The target is a histidine phosphatase family protein from Bacteroidota.

Its sequence is: MKKLYLIRHAKSSWDDPSLDDFDRPLNGRGKRDAPFMAELLAARKFGPDALVSSPAKRAITTARHFADAFGVERSSIIQERGIYEASAGELLDIINDFTDDWQTVLFFGHNPAFTMLANLFTTSYIGNIPTCGIVGIELSVGRWRELERGGGRVVEFHFPKQHFPG

Our starting minibinder is: QLSEEYREELREEYEELYKQYQEVAFQIFYMFQYGPNDEELEALIAEYEALFRELKRIFRKLMQFGDDDDDYFDDVV

Computed backbone of the complex, before any changes:
């Protein structure tokens, strides 16, 4: 059974107004949350077949923390520029092109498209995926190209505030 | 002082837009569940994306007042 994890990048810094949006790094909270959430997911004792990330600094930095937690080489992360500023439909097109040799994929990107994409696969409305939030989707179809609205089901949703209440 | 008043105006604008953003997101979710009107759905998606861009623009202005990492913003941006 194929499984897709949508992972929104951890919280980014706005401290340097001269940086392009693409280049904004993680802030202090993001640097705490990314390794924590990565270890939380890695404790599920599965091996992802691919990590696919937006190349934006905040997203790829988040993905590198997840690679570390899963014991996967950072250099094996596939950087897909099409994720940056993509619509939910464009994200689905990217997912439809995944090789069927991959059973589990970690997919790193941005709102608002990630929240919209998650809502295609749930009957329990998701108002927002917070930074470094993780949505696990089980595919009800056998092939990535067959994934469309209703072709999968959200089975888990985790985010940092569940673990850092104050 | 005047800068404090402008900060509060920006916070109020952010809250209002965030409510609209959530309402549009829910309308899109509802249409996915119950048979979408394709033309109306595309318009709602465009509105949703436009609202997010406005939230990001206002949030960038609020950063000039040191409002970063406030739970007030709920990690939207």
């Amino acid at each position: 059974m194929k499984k897709l994890y949508l992972i929104r990048h951890a919280k980014s810094s706005w401290d340097d107004p001269s940086l392009d949006d693409f280049d904004r790094p993680l802030n202090g909270r993001g640097k705490r949350d990314a390794p924590f959430m990565a270890e939380l997911l890695a404790a599920r004792k599965f091996g992802p077949d691919a990590l696919v990330s937006s190349p934006a600094k905040r997203a790829i930095t988040t993905a590198r923390h997840f690679a570390d937690a899963f014991g996967v080489e950072r250099s094996s992360i596939i950087q897909e520029r099409g994720i940056y500023e993509a619509s939910a439909g464009e994200l689905l097109d990217i997912i439809n092109d995944f090789t069927d040799d991959w059973q589990t994929v970690l997919f790193f990107g941005h709102n608002p498209a990630f929240t919209m994409l998650a809502n295609l696969f749930t009957t329990s409305y998701i108002g927002n995926i917070p930074t470094c939030g993780i949505v696990g989707i089980e595919l009800s179809v056998g092939r990535w190209r067959e994934l469309e609205r209703g072709g999968g089901r959200v089975v888990e949703f985790h985010f940092p505030k569940q673990h850092f209440p104050g | 002082q005047l800068s404090e008043e402008y900060r509060e105006e920006l916070r109020e604008e952010y809250e209002e837009l965030y409510k609209q953003y959530q309402e549009v997101a829910f309308q899109i979710f509802y249409m996915f569940q119950y048979g979408p009107n394709d033309e109306e759905l595309e318009a709602l998606i465009a509105e949703y994306e436009a609202l997010f861009r406005e939230l990001k623009r206002i949030f960038r202005k609020l950063m000039q007042f040191g409002d970063d990492d406030d739970d007030y913003f709920d990690d939207v941006v």

All the structures and binding outcomes here come from computation, not measurement.

We begin with Q33F, and the complex is predicted to be less stable. Gln33, in the binder's first helix, hydrogen-bonds to the backbone of target Thr122. Phenylalanine rests against Thr122 and neighboring Thr123 but cannot make that bond, apparently a poor exchange. The starting design remains our best so far, the incumbent.

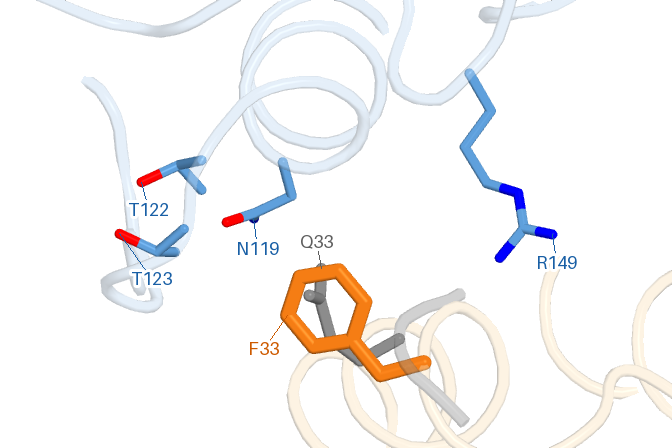
Q33F, old side chain gray and new orange, with target Asn119, Thr122, Thr123 and Arg149 in blue. Here and below, any dashes link polar atoms that lie close in one sampled model; only those that persist from model to model count as bonds in the text.

The binder bearing F29H is modelled to hold the target far less tightly than the incumbent does. Phe29, one turn away, lies against target Asn119, Thr122, Thr123 and Tyr125. Histidine, smaller and more polar, loses Asn119, suggesting that this patch prefers a full hydrophobic ring.

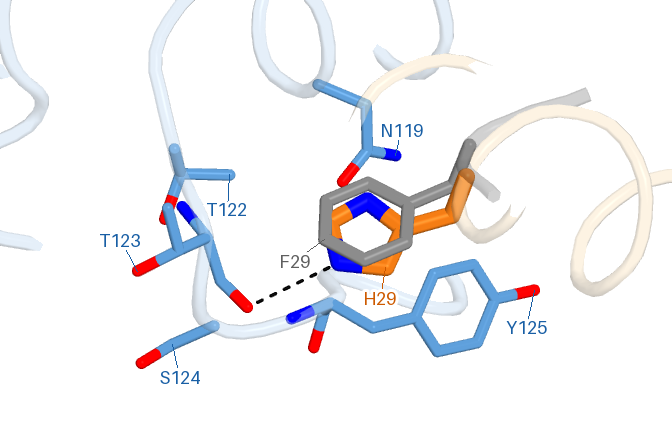
F29H among target Asn119, Thr122, Thr123 and Tyr125.

Given I45M and D75Y, we expect the variant to fall short of the incumbent. In the second helix, methionine only grazes target Met116, where isoleucine sat snugly. In the binder's acidic tail, Tyr75 meets target Asn128 but gives up aspartate's salt bridge to Lys11, backbone hydrogen bond to Arg8 and contact with Pro130. Either swap could be responsible.

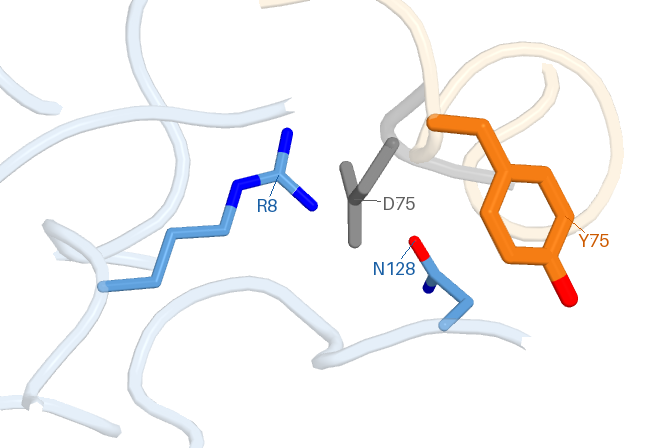
D75Y near target Arg8 and Asn128, with the old binder laid onto the new pose.

For F32L with K56V, the computed verdict is unfavorable. Leu32, in the first helix, gains a backbone hydrogen bond to target Arg149 but lets go of Met116. In the second helix, Lys56 leans on target Trp14 and forms a salt bridge with Asp21; short, uncharged valine does neither.

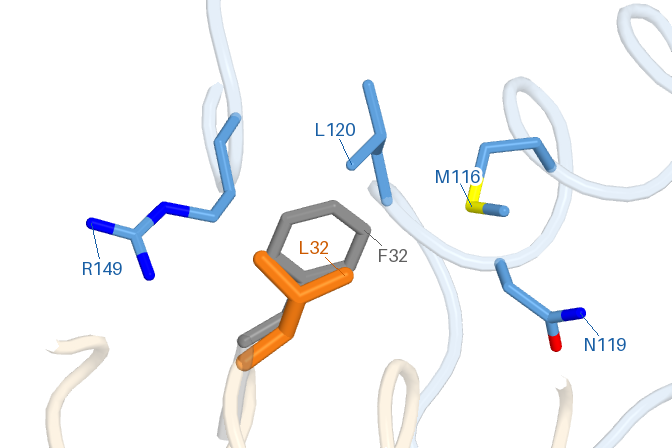
F32L beside target Met116, Leu120 and Arg149.

Relative to the incumbent, V77I makes a better predicted binder, so we carry it forward. Either residue at the tail's tip touches target Trp14 and bonds through its backbone to Arg8. Isoleucine's extra carbon may cover the ring more fully, but the contacts alone don't explain the gain.

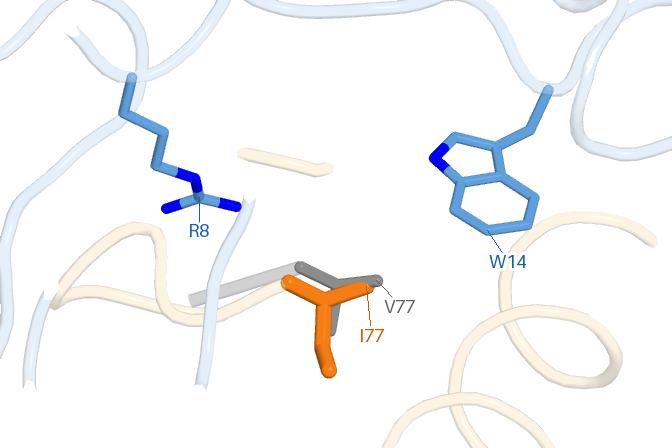
V77I with target Arg8 and Trp14.

After A25G and F52W, the binder is predicted to bind tighter, and both swaps join the incumbent. Position 25, in the first helix, skims target Tyr125 either way. In the second helix, Trp52 offers target Asn111 and Pro112 a broader ring than phenylalanine did, plausibly useful against proline. Binder Tyr21 also settles onto that proline, and binder Gln22 gains hydrogen bonds to target Tyr125, while binder Tyr48 loses its bond to the proline's backbone. We cannot credit either swap alone.

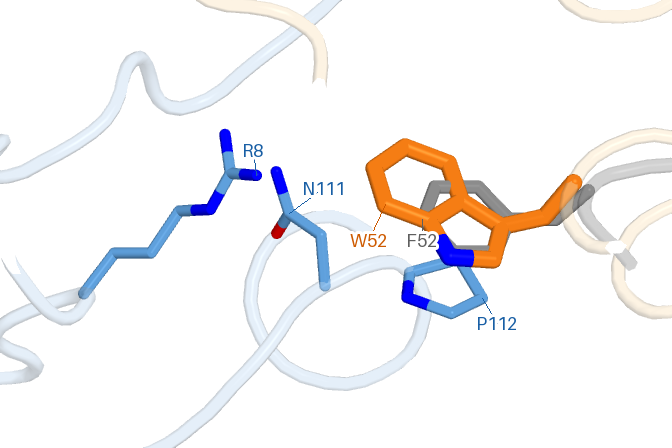
F52W with target Arg8, Asn111 and Pro112.

If the binder acquires L17T, the modelled complex is about as stable as before. Neither residue at this first-helix position makes lasting contact with the target. As with any tie, we keep the incumbent.

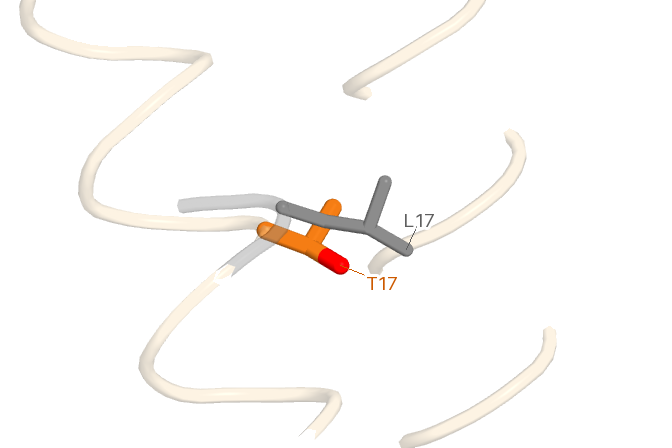
L17T, with no target residue close enough to draw.

With W52R, the binder is predicted to engage the target far less tightly. Arginine still reaches target Asn111 and Pro112, even bonding to the former's backbone, but it brings positive charge near target Arg8. Binder Tyr21 and Gln22 also lose their recently gained contacts. Repulsion and the missing ring are both plausible causes.

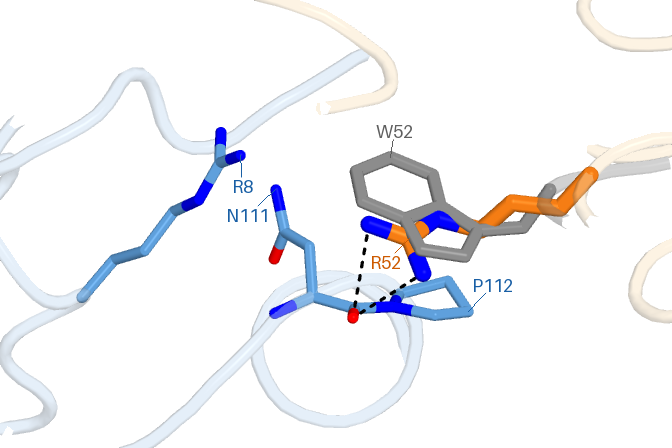
W52R near target Arg8, Asn111 and Pro112.

Given F26K and V76I, the variant is expected to equal the incumbent. Lys26, in the first helix, still lies along target Tyr125, though the backbone hydrogen bond there goes. Tail position 76 holds target Arg8 through its backbone, which either residue can supply.

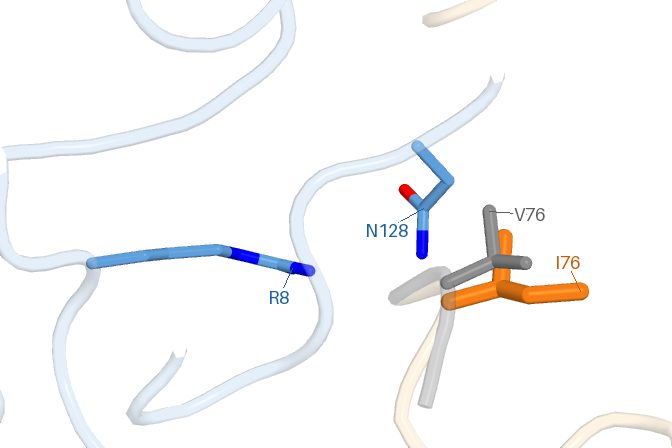
V76I near target Arg8 and Asn128.

The next trial takes F26K alone, and the computed verdict is neutral. Again the bond to target Tyr125 disappears while the packing survives, so lysine's long carbon stem may stand in for the ring.

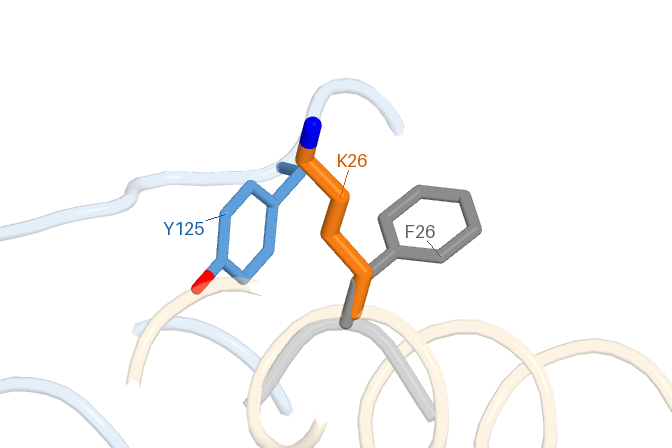
F26K beside target Tyr125.

Pairing F26K with F32I gives a binder predicted to be equivalent to the incumbent. Lys26 behaves as before. Phe32 now covers target Met116, Asn119 and Leu120, whereas isoleucine touches Arg149 instead. An aromatic ring seems dispensable here.

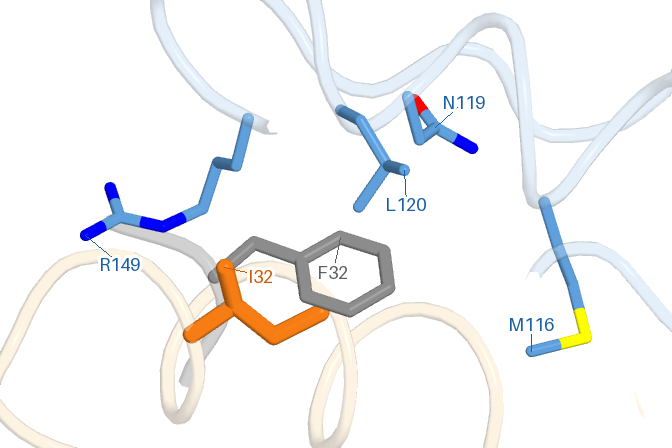
F32I among target Met116, Asn119, Leu120 and Arg149.

After Y18T and F59L, we expect looser binding. Tyr18, in the first helix, only brushes target Asn128, and threonine has no steady partner. Leu59, in the second, still meets target Trp14, but without phenylalanine's flat face. Meanwhile, binder Asp75 loses its links to target Arg8, Lys11 and Arg29, as binder Asp71 picks up Arg29 and Lys161. The cost could lie with either swap or with this shift in the tail.

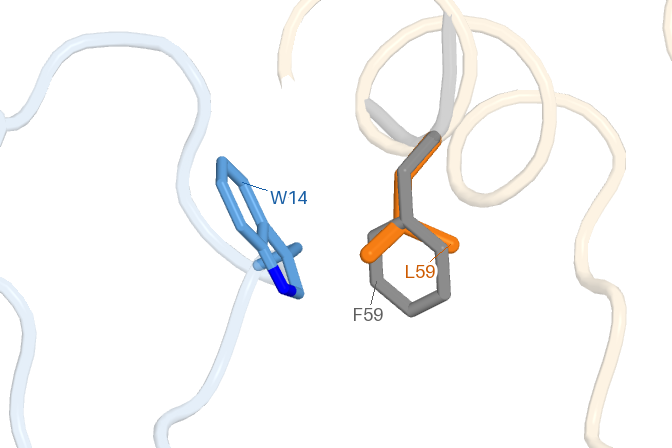
F59L beside target Trp14.

Assuming the binder takes on Y21M and R60M, predicted stability is about unchanged. Met21 leaves target Pro112 and scarcely reaches Tyr125. In the second helix, Met60 keeps arginine's contact with target Trp14 while removing a positive charge near Arg24. The effects may be small, or may cancel.

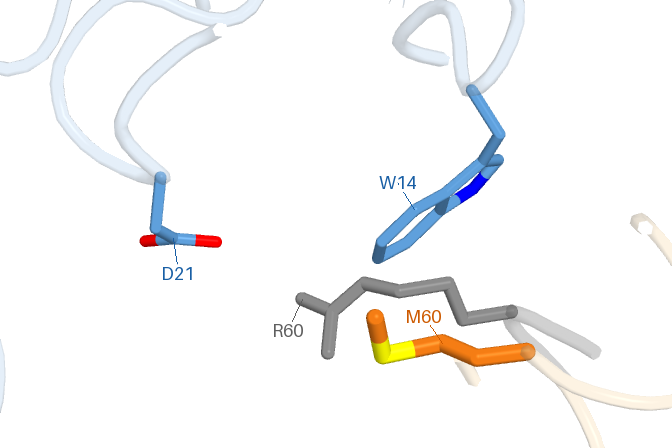
R60M near target Trp14 and Asp21.

The binder bearing F59Y is modelled to hold on about as tightly as the incumbent. The ring stays against target Trp14, and tyrosine adds a hydrogen bond to Lys11. Perhaps that bond merely replaces one with water.

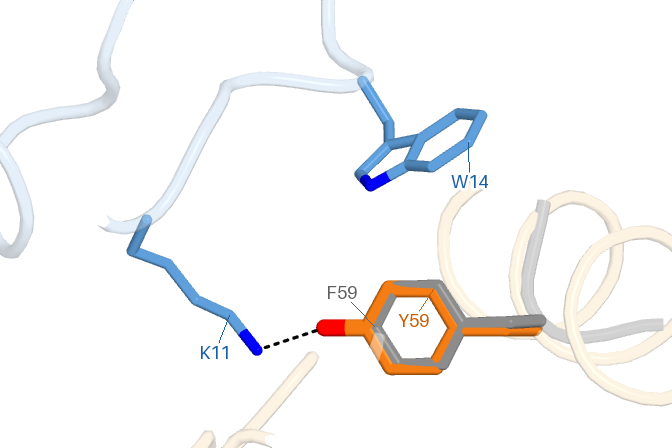
F59Y with target Lys11 and Trp14.

Given G35R and R60E, we expect a match for the incumbent. In the loop between the binder's helices, Arg35 loses glycine's backbone bond to target Arg149. Glu60 still touches target Trp14 and removes the like-charge pairing with Arg24, yet together the swaps show no net benefit.

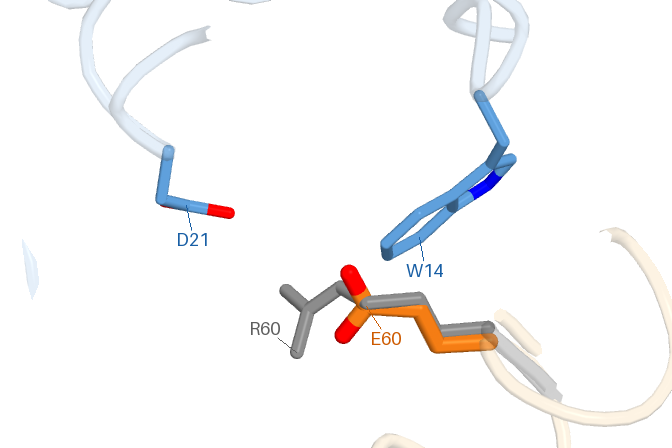
R60E near target Trp14 and Asp21.

Looking at Y21H, the predicted verdict is neutral. The smaller ring hardly reaches target Pro112, and binder Gln22 drops a hydrogen bond to target Tyr125. Close packing from position 21 appears optional.

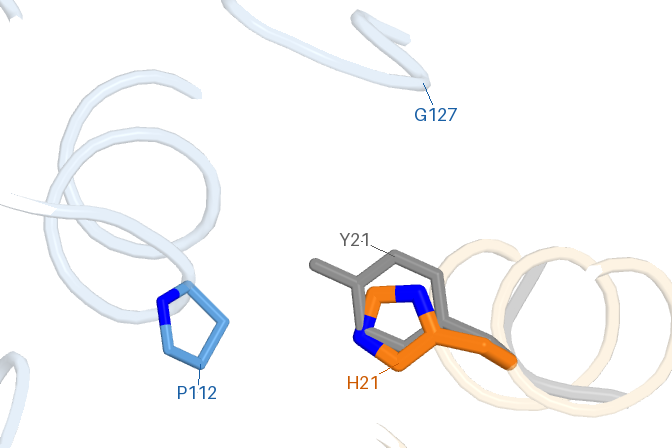
Y21H near target Pro112 and Gly127.

F32V with R60G leaves the binder computed as equivalent to the incumbent. Val32 keeps target Leu120 and trades Met116 and Asn119 for Arg149. Gly60 nearly abandons target Trp14, though binder Gln64 now bonds to that residue's backbone, possibly compensating. Since smaller side chains at 32 are tolerated here and with F32I, K56V becomes the likelier culprit in the earlier F32L trial.

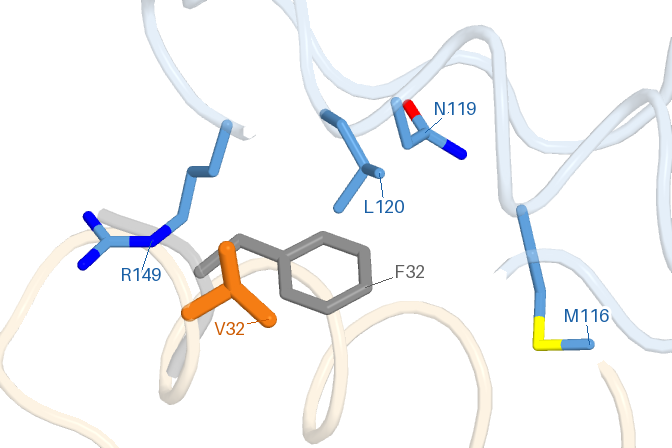
F32V among target Met116, Asn119, Leu120 and Arg149.

After Q22F and I77L, the binder is predicted to bind more loosely. In the first helix, Phe22 lies against target Tyr125 and Gly127 but cannot make glutamine's side-chain hydrogen bonds to them. Leu77, branched differently from isoleucine, loses both target Trp14 and the backbone bond to Arg8, and the tail's salt bridges reshuffle. Either swap could account for the drop.

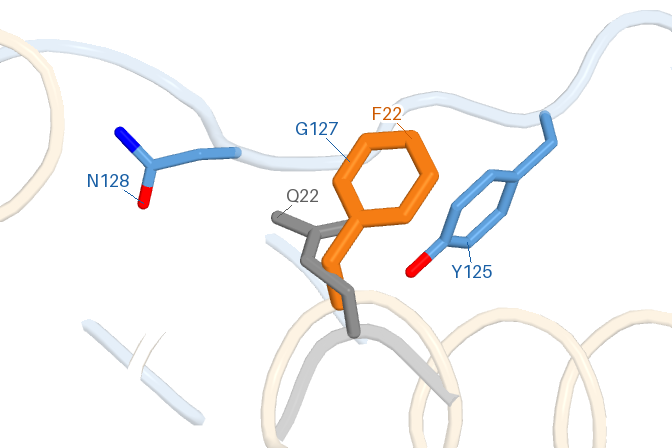
Q22F with target Tyr125, Gly127 and Asn128.

So the best design overall carries A25G, F52W and V77I. It is predicted to bind far better than the start, with a confidently modelled interface.

Its sequence is: QLSEEYREELREEYEELYKQYQEVGFQIFYMFQYGPNDEELEALIAEYEALWRELKRIFRKLMQFGDDDDDYFDDVI

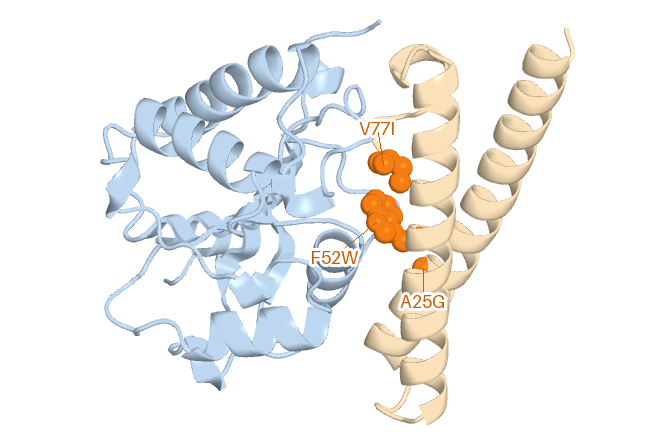
The final complex, target pale blue and binder pale orange, with side chains that differ from the start as orange spheres.

What does this target want? From the binder's first helix, the predictions favor phenylalanine at 29, against the target surface from Asn119 to Tyr125, and hydrogen-bonding glutamine at 33 and probably 22. From the second, they favor a large aromatic at 52 over target Pro112, with tryptophan doing best in company with Gly25. Less certainly, because the swaps came in pairs, they favor isoleucine at 45 on target Met116, lysine at 56 for target Asp21, and an aromatic at 59 on target Trp14. In the tail, they favor isoleucine at 77 and probably aspartate at 75, facing the target's basic residues.

Binder positions 17, 21, 26, 32, 35, 60 and 76 appear to tolerate the swaps tried. Above all, the predictions advise against histidine at 29 and arginine at 52, and they caution against trading a well-placed hydrogen bond or salt bridge for aromatic bulk.